# Mutations in a nanobody designed against spore coat protein

The target was spore coat protein, with the sequence: MNQLTIRELTMMEDELRAEQITGKTLNWCASQCQDTSTRELLEQMAEQHQLRIAELSQYFNRTNHVQ

The starting nanobody, numbered sequentially rather than by an antibody scheme, was: QVQLVESGGGLVQAGDSLRLSCAASGLISSINVMGWFRQAPGREREFVASITRSGRTSYGTDSVKGRFAISRDNAKNTMYLQMNSLKPEDTAVYYCAALDVNSPRPGYMYWGQGTQVTVSS

Predicted structure:
Amino acid sequence: MNQLTIRELTMMEDELRAEQITGKTLNWCASQCQDTSTRELLEQMAEQHQLRIAELSQYFNRTNHVQ
Amino acid sequence: QVQLVESGGGLVQAGDSLRLSCAASGLISSINVMGWFRQAPGREREFVASITRSGRTSYGTDSVKGRFAISRDNAKNTMYLQMNSLKPEDTAVYYCAALDVNSPRPGYMYWGQGTQVTVSS
Repeated sequence: MNQLTIRELTMMEDELRAEQITGKTLNWCASQCQDTSTRELLEQMAEQHQLRIAELSQYFNRTNHVQ
Repeated sequence: QVQLVESGGGLVQAGDSLRLSCAASGLISSINVMGWFRQAPGREREFVASITRSGRTSYGTDSVKGRFAISRDNAKNTMYLQMNSLKPEDTAVYYCAALDVNSPRPGYMYWGQGTQVTVSS
């Protein structure tokens, strides 16, 4: 039976951080884009990442893992 | 920085409807995603729904089954959760939350104090 290790918790936080960076990068790319259709697509992709971050963040904000 | 105040909870009978509200204030210009979470006694906090300023939504798959609808009035900085066909298993404290994309902690949320919803059979 495996317990979550400190390494596994760190990897999960790193994945959430990467997701946040991806969303910010997509918004930056959208701000540089002149084509309305492409800009809107990039903004929609960024919003999808933010929605996923919000859904998943509850698990880390609960601090239910023991170190 | 951001204050969230829930209202609209209460005691209702199975089959009833309730509408929750969450008013946001403070430094809200950076807030795009807001959402509803709930926590029943003895259970972990559960995602219910989220919504962006543009109106894009996401719903939890096991808890709502088409009975809940999230909405938002950007002019009033207020988010709503319409809960229909309520069941005793919907009994929980419902929390409003807002994602802080500028926090050094990934996924950091501002939270309201919660509003109790109790559904009796």

All structures and binding outcomes described here were predicted by computation, and none came from an assay.

## Design 1: Thr52 to Leu, Arg56 to Asn and Arg105 to Tyr

Mutating binder Thr52 to Leu, Arg56 to Asn and Arg105 to Tyr strengthened predicted binding. In CDR2, Thr52 had lain against target Glu47 and Leu51, and the larger, nonpolar leucine also reached Gln50. Asn56 stayed against Leu51 but replaced the arginine's salt bridge to Glu47 with a hydrogen bond and gave up target Gln44 and Gln48. In CDR3, Tyr105 grazed target Arg17, whereas the arginine had lacked a stable partner.

The pose also shifted. Binder Val33 moved from target Gln50 and Leu51 to Ala54, and binder Asn32 lost its hydrogen bond to Gln50. Binder Val101 and Pro106 gained target Ile53 and Phe60, respectively. Better nonpolar packing may explain the gain, although no single mutation could be credited. This variant became the working design.

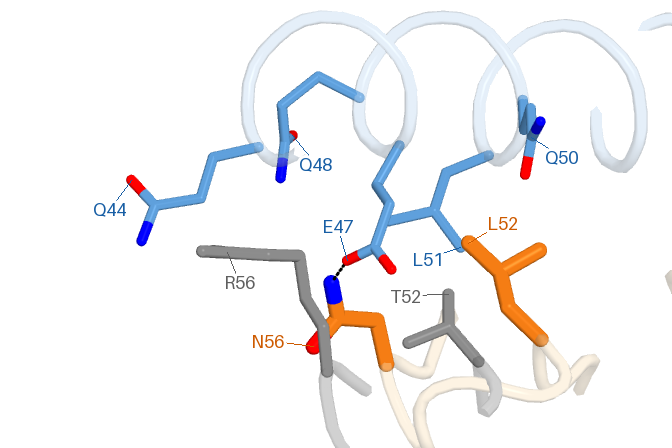
Binder Thr52 to Leu and Arg56 to Asn beside target Glu47, Gln50 and Leu51, with old side chains in gray, new ones in orange and target residues in blue. Each close-up shows one of several predicted models, with close polar atoms joined by dashes; the text follows the consensus of the predictions, so the two can differ.

## Design 2: Ser58 to Ala

With binder Ser58 mutated to Ala, predicted binding was essentially preserved. Both side chains at this CDR2 position only brushed target Leu51, suggesting that the hydroxyl contributed little in this pose. The working design kept Ser58.

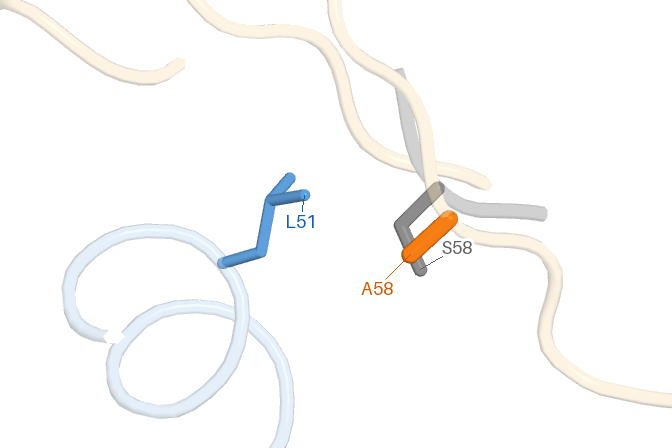
Binder Ser58 to Ala beside target Leu51.

## Design 3: Ser54 to Asp, Leu99 to Gly and Tyr108 to Phe

The prediction for binder Ser54 to Asp, Leu99 to Gly and Tyr108 to Phe was far worse than for the working design, and no reliable complex emerged. Ser54 in CDR2 had hydrogen-bonded to target Glu47, which an aspartate might repel. In CDR3, glycine removed Leu99's light contact with target Ile53 and Ser57, while phenylalanine lacked the hydroxyl with which Tyr108 had bonded to the target Ala54 backbone. Any of these could have contributed, and none was kept.

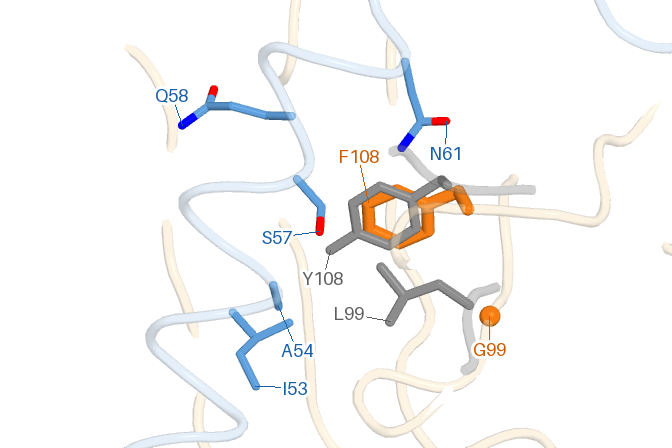
Binder Leu99 to Gly and Tyr108 to Phe near target Ile53, Ala54, Ser57 and Asn61.

## Design 4: Gly107 to Tyr

When binder Gly107 was mutated to Tyr, predicted affinity fell sharply. This CDR3 glycine had sat just within reach of target Ser57, Phe60 and Asn61, and the variant could not be placed with confidence. The loop may have needed the small size or backbone freedom of glycine, which was retained.

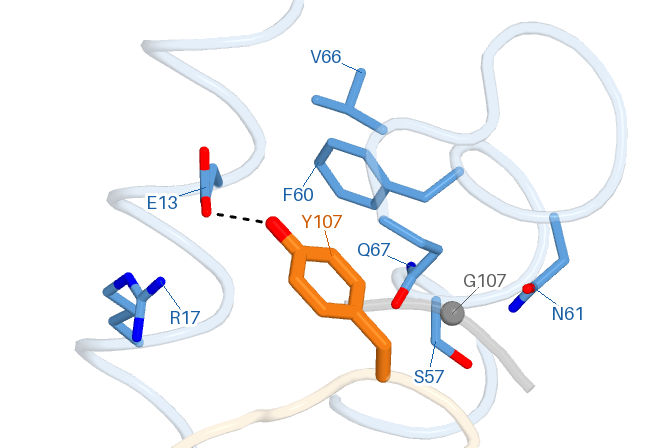
Binder Gly107 to Tyr among target residues including Ser57, Phe60 and Asn61.

## Design 5: Leu99 to Ile

The binder bearing Leu99 to Ile greatly underperformed the working design in the predictions, and its pose was uncertain. Leu99 had made only glancing contact with target Ile53 and Ser57, so the contacts did not explain so large a loss. The leucine, which stayed, may have helped to shape CDR3 in a way that its β-branched isomer could not.

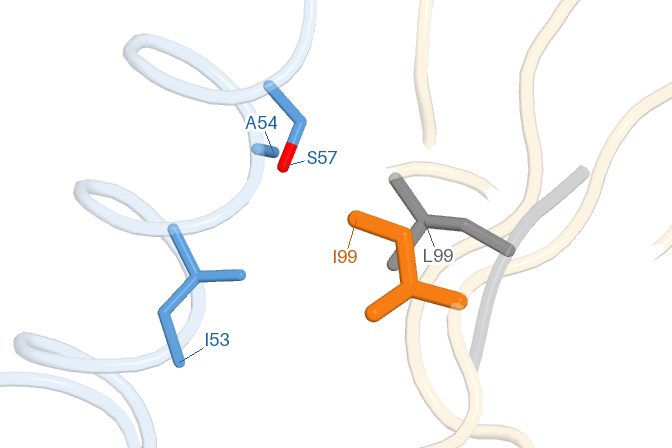
Binder Leu99 to Ile near target Ile53, Ala54 and Ser57.

## Design 6: Tyr108 to Arg

Mutating binder Tyr108 to Arg appeared highly unfavorable to predicted binding and gave no dependable pose. The tyrosine had rested on target Ala54, Ser57 and Asn61, with its side chain hydrogen-bonded to the Ala54 backbone and its own backbone to Asn61. A flexible, charged arginine probably could not reproduce the fit of that flat ring, and it was discarded.

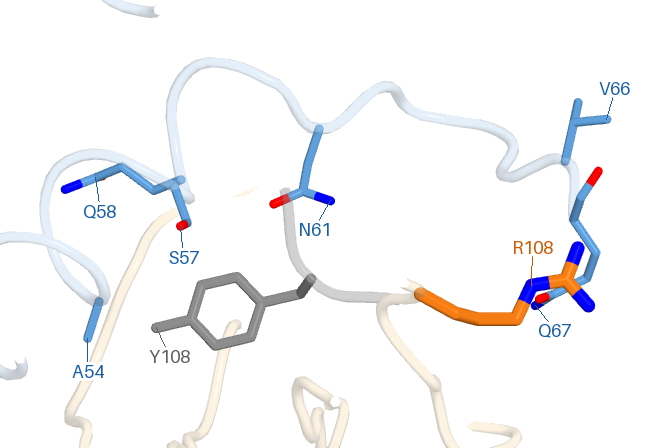
Binder Tyr108 to Arg, overlaid on the working design's pose, near target Ala54, Ser57, Gln58 and Asn61.

## Design 7: Tyr108 to Gly

Replacing binder Tyr108 with Gly greatly weakened predicted binding and left the complex unresolved. Glycine could in principle still make the backbone bond to target Asn61, but it offered nothing to cover target Ala54 and Ser57. The side chain itself therefore seemed important, and Tyr108 remained.

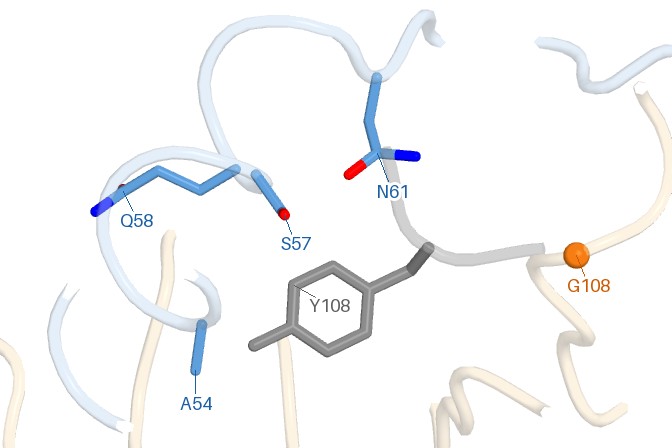
Binder Tyr108 to Gly, superimposed on the working design's pose, near target Ala54, Ser57, Gln58 and Asn61.

## Design 8: Ser54 to Tyr, Asn56 to Phe and Tyr105 to Asp

With binder Ser54 mutated to Tyr, Asn56 to Phe and Tyr105 to Asp, predicted binding was severely impaired and no pose was convincing. Ser54 and Asn56 had both hydrogen-bonded to target Glu47, and bulky rings may have left that carboxylate without suitable partners. Asp105 might have paired with target Arg17, which the tyrosine had only skimmed, but any benefit was hidden. The set was dropped.

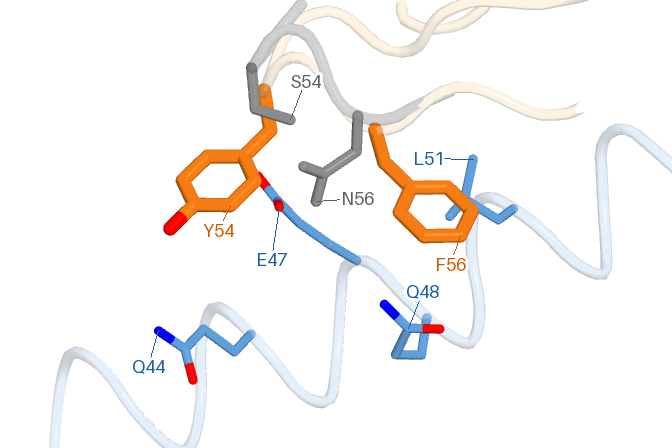
Binder Ser54 to Tyr and Asn56 to Phe, overlaid on the working design's pose, beside target Gln44, Glu47, Gln48 and Leu51.

## Design 9: Pro104 to Ala and Pro106 to Gly

For binder Pro104 to Ala and Pro106 to Gly, the computed result was much worse, with no well-defined binding mode. The backbone of Pro104 had hydrogen-bonded to target Arg17, and Pro106 had leaned on target Phe60. Removing both rings may have loosened CDR3, and glycine also took away nonpolar surface facing Phe60. Neither mutation was carried forward.

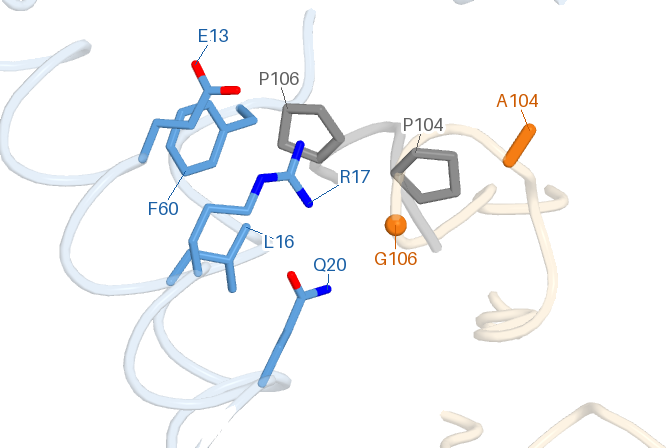
Binder Pro104 to Ala and Pro106 to Gly, placed on the working design's pose, near target Glu13, Arg17 and Phe60.

## Design 10: Asn102 to Thr

On mutation of binder Asn102 to Thr, predicted affinity moved downward. This CDR3 asparagine had lightly touched target Gln20 and Lys24, while threonine reached only Gln20. The shorter, branched side chain may have suited this polar patch less well, although the lost contact was faint. Asn102 was kept.

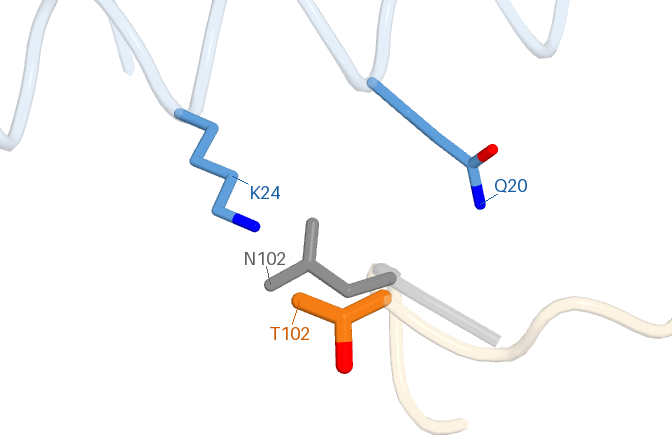
Binder Asn102 to Thr beside target Gln20 and Lys24.

## Design 11: Leu52 to Ile and Gly107 to Ser

The binder carrying Leu52 to Ile and Gly107 to Ser was predicted to perform far below the working design and could not be docked reliably. Isoleucine changed the shape of the side chain that had fitted against target Glu47, Gln50 and Leu51. Serine added bulk near target Ser57, Phe60 and Asn61, where tyrosine had already been disfavored. Their effects could not be separated, and both were set aside.

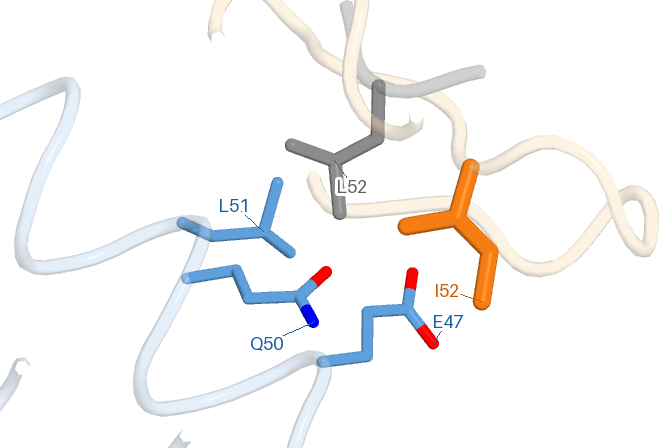
Binder Leu52 to Ile beside target Glu47, Gln50 and Leu51.

## Design 12: Tyr108 to Val

In the working design, binder Tyr108 to Val appeared strongly unfavorable to modelled binding, and the pose was again undetermined. Valine was nonpolar, but probably too short to replace the ring along target Ala54, Ser57 and Asn61, and its side chain could not hydrogen-bond. As with arginine and glycine, the result argued for keeping tyrosine.

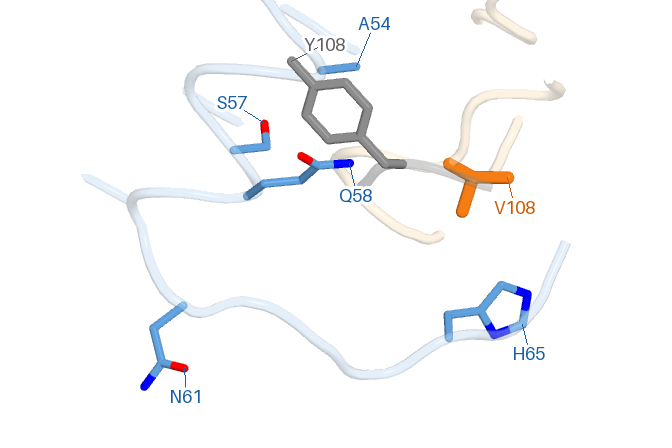
Binder Tyr108 to Val near target Ala54, Ser57, Gln58 and Asn61.

## Design 13: Leu52 to Trp, Leu99 to Ser and Asn102 to His

Together, binder Leu52 to Trp, Leu99 to Ser and Asn102 to His weakened predicted binding drastically and yielded no trustworthy complex. Tryptophan may have been too large for the leucine's site at target Glu47, Gln50 and Leu51. Serine made position 99 small and polar, and histidine put a ring where asparagine had approached target Gln20 and Lys24. The cause could not be isolated, and the working design was unchanged.

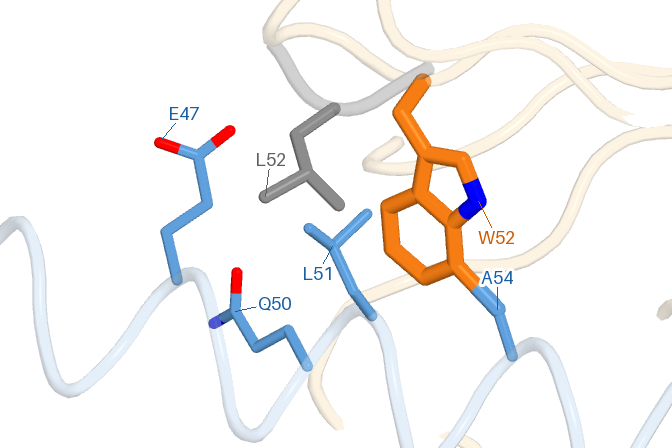
Binder Leu52 to Trp beside target Glu47, Gln50, Leu51 and Ala54.

## Design 14: Val33 to Ile, Val101 to Ala and Gly107 to Tyr

Under binder Val33 to Ile, Val101 to Ala and Gly107 to Tyr, computed binding was heavily impaired and no clear pose was found. Val33 in CDR1 had contacted target Ala54, while Val101 in CDR3 had lain against target Gln50 and Ile53, its backbone bonded to Gln20. Because Gly107 to Tyr alone had caused a large loss, the result said little about either valine. All were rejected.

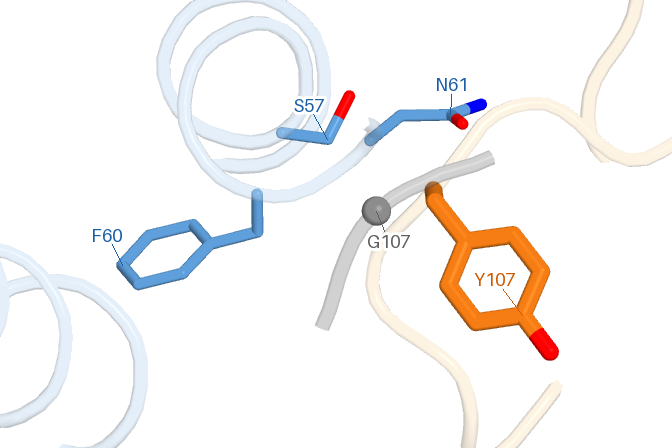
Binder Gly107 to Tyr near target Ser57, Phe60 and Asn61.

## Design 15: Pro106 to Ser and Gly107 to Asp

The prediction for binder Pro106 to Ser and Gly107 to Asp was substantially worse, and the binder's placement was unreliable. Serine put a polar group where proline had met the ring of target Phe60, and aspartate added bulk and charge beside target Ser57 and Asn61. The loss was consistent with a need for glycine at 107, though serine may have shared in it. Neither was adopted.

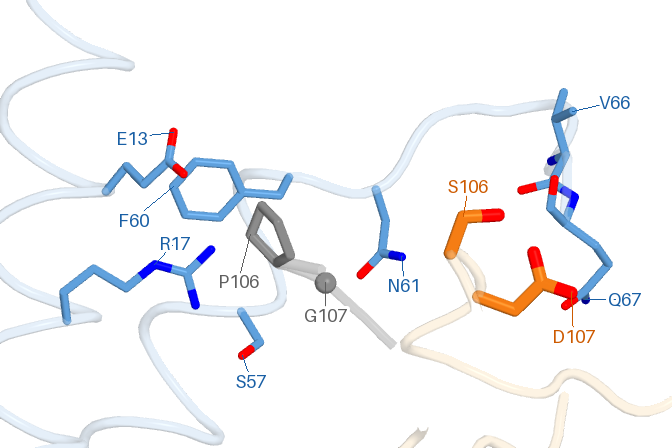
Binder Pro106 to Ser and Gly107 to Asp, overlaid on the working design's pose, near target Glu13, Ser57, Phe60 and Asn61.

## Design 16: Ser50 to Val and Pro106 to Leu

With binder Ser50 mutated to Val and Pro106 to Leu, predicted affinity rose. In CDR2, Val50 settled against target Ala54, which serine had scarcely reached. Leu106 kept the proline's contact with target Phe60 and extended to Glu13. Binder Ser58 also gained a hydrogen bond to target Glu55. Both mutations plausibly filled space with nonpolar surface, but their separate contributions were unknown. This variant became the working design.

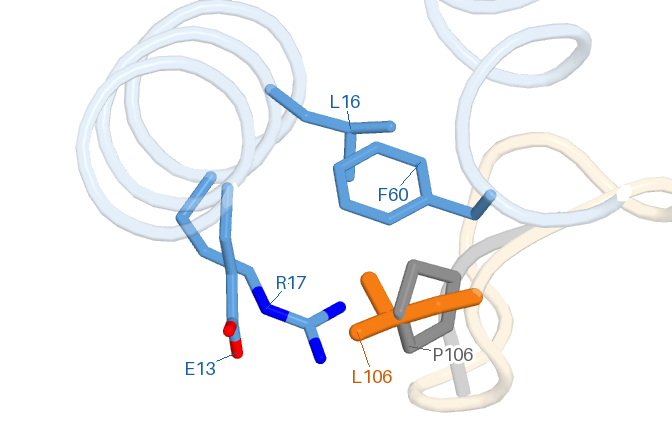
Binder Pro106 to Leu beside target Glu13, Leu16, Arg17 and Phe60.

## Design 17: Leu52 to Phe

The binder bearing Leu52 to Phe fell far short of the working design in predicted binding. Phenylalanine kept target Glu47 and Leu51 but lost Gln50, and the pose shifted. Binder Val33 and Val50 both left target Ala54, with Val33 moving to Gln50. Binder framework Phe47 left target Gln58 for Leu51, which binder Ser58 also came to rest against. The rigid ring seemed to displace the binder from a better fit, so Leu52 was retained.

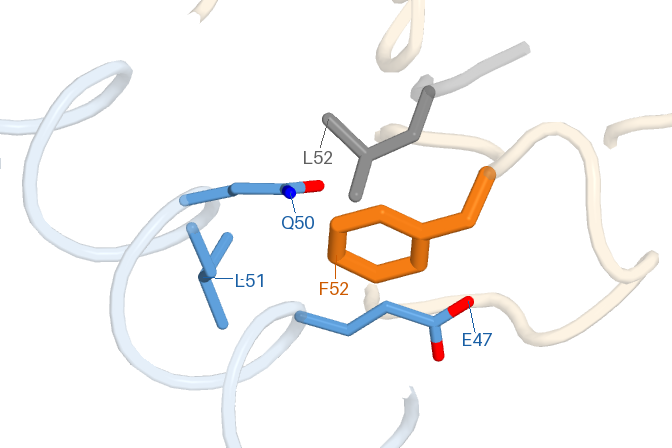
Binder Leu52 to Phe beside target Glu47, Gln50 and Leu51.

## Design 18: Asp100 to Asn

Placed in the working design, binder Asp100 to Asn appeared favorable to predicted binding. Neither residue at this CDR3 position made a persistent contact with the target, so the contacts offered no explanation. Removing the negative charge may have altered the loop's conformation or its longer-range electrostatics. Asn100 was carried into the working design.

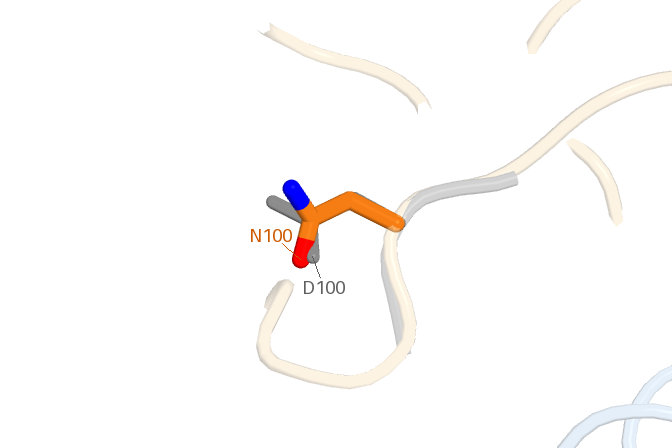
Binder Asp100 to Asn, with no target residue close enough to be drawn.

## Design 19: Val33 to Phe, Val101 to Tyr and Leu106 to Glu

Mutating binder Val33 to Phe, Val101 to Tyr and Leu106 to Glu greatly weakened predicted binding, and no credible pose remained. The rings may have crowded the sites where Val33 had met target Ala54 and Val101 had met target Gln50 and Ile53. Glutamate replaced a leucine lying against target Phe60 and Glu13, and could have been repelled by the latter. No one mutation could be blamed, and none was kept.

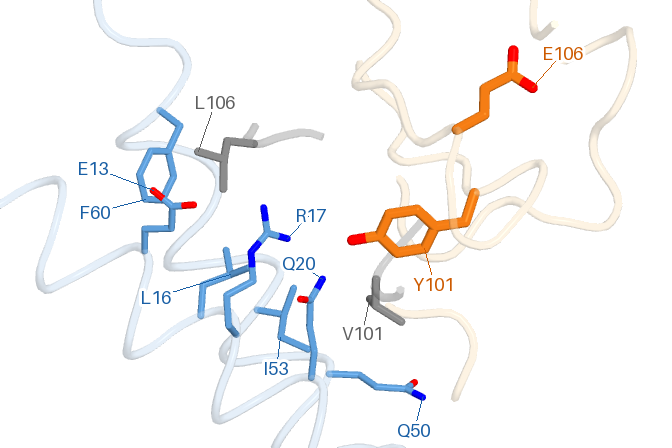
Binder Val101 to Tyr and Leu106 to Glu, superimposed on the working design's pose, near target Glu13, Gln50, Ile53 and Phe60.

## The final design and the target's preferences

Design 18 was the best overall, with the sequence: QVQLVESGGGLVQAGDSLRLSCAASGLISSINVMGWFRQAPGREREFVAVILRSGNTSYGTDSVKGRFAISRDNAKNTMYLQMNSLKPEDTAVYYCAALNVNSPYLGYMYWGQGTQVTVSS

It carried Ser50 to Val, Thr52 to Leu, Arg56 to Asn, Asp100 to Asn, Arg105 to Tyr and Pro106 to Leu. It was predicted to bind far better than the starting nanobody, although its interface was modelled with only moderate confidence.

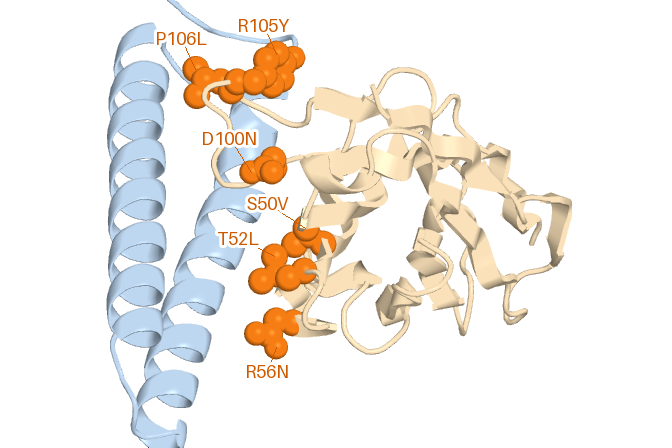
The whole final complex, with the target in pale blue, the binder in pale orange and the side chains that differ from the start as orange spheres.

The predictions favored moderately sized aliphatic side chains against the target's helices. Binder Val33 and Val50 covered target Ala54, Leu52 fitted against Glu47, Gln50 and Leu51, Val101 met Gln50 and Ile53, and Leu106 met Glu13 and Phe60. Aromatic residues had their place farther along, with binder Tyr108 on target Ser57 and Gln58, framework Phe37 and Phe47 on Gln58, and Trp111 on Asn61.

Around this packing, the favored design used neutral hydrogen-bonding groups. Binder Ser54 and Asn56 bonded to target Glu47, Ser58 to Glu55, and Tyr108 to Ala54 and Asn61. The CDR3 backbone at Val101, Ser103 and Pro104 engaged target Arg17 and Gln20, while binder Asn102 lay against target Lys24.

Single mutations gave the firmest guidance. The predictions favored keeping binder Leu52, Leu99, Asn102, Gly107 and Tyr108, and preferred asparagine to aspartate at 100. They argued against a ring at 52 or 107, β-branching at 99 or 102, and loss of the tyrosine at 108. Bulky residues facing target Glu47 and polar ones at binder position 106 also looked best avoided, though that evidence came only from combined mutations.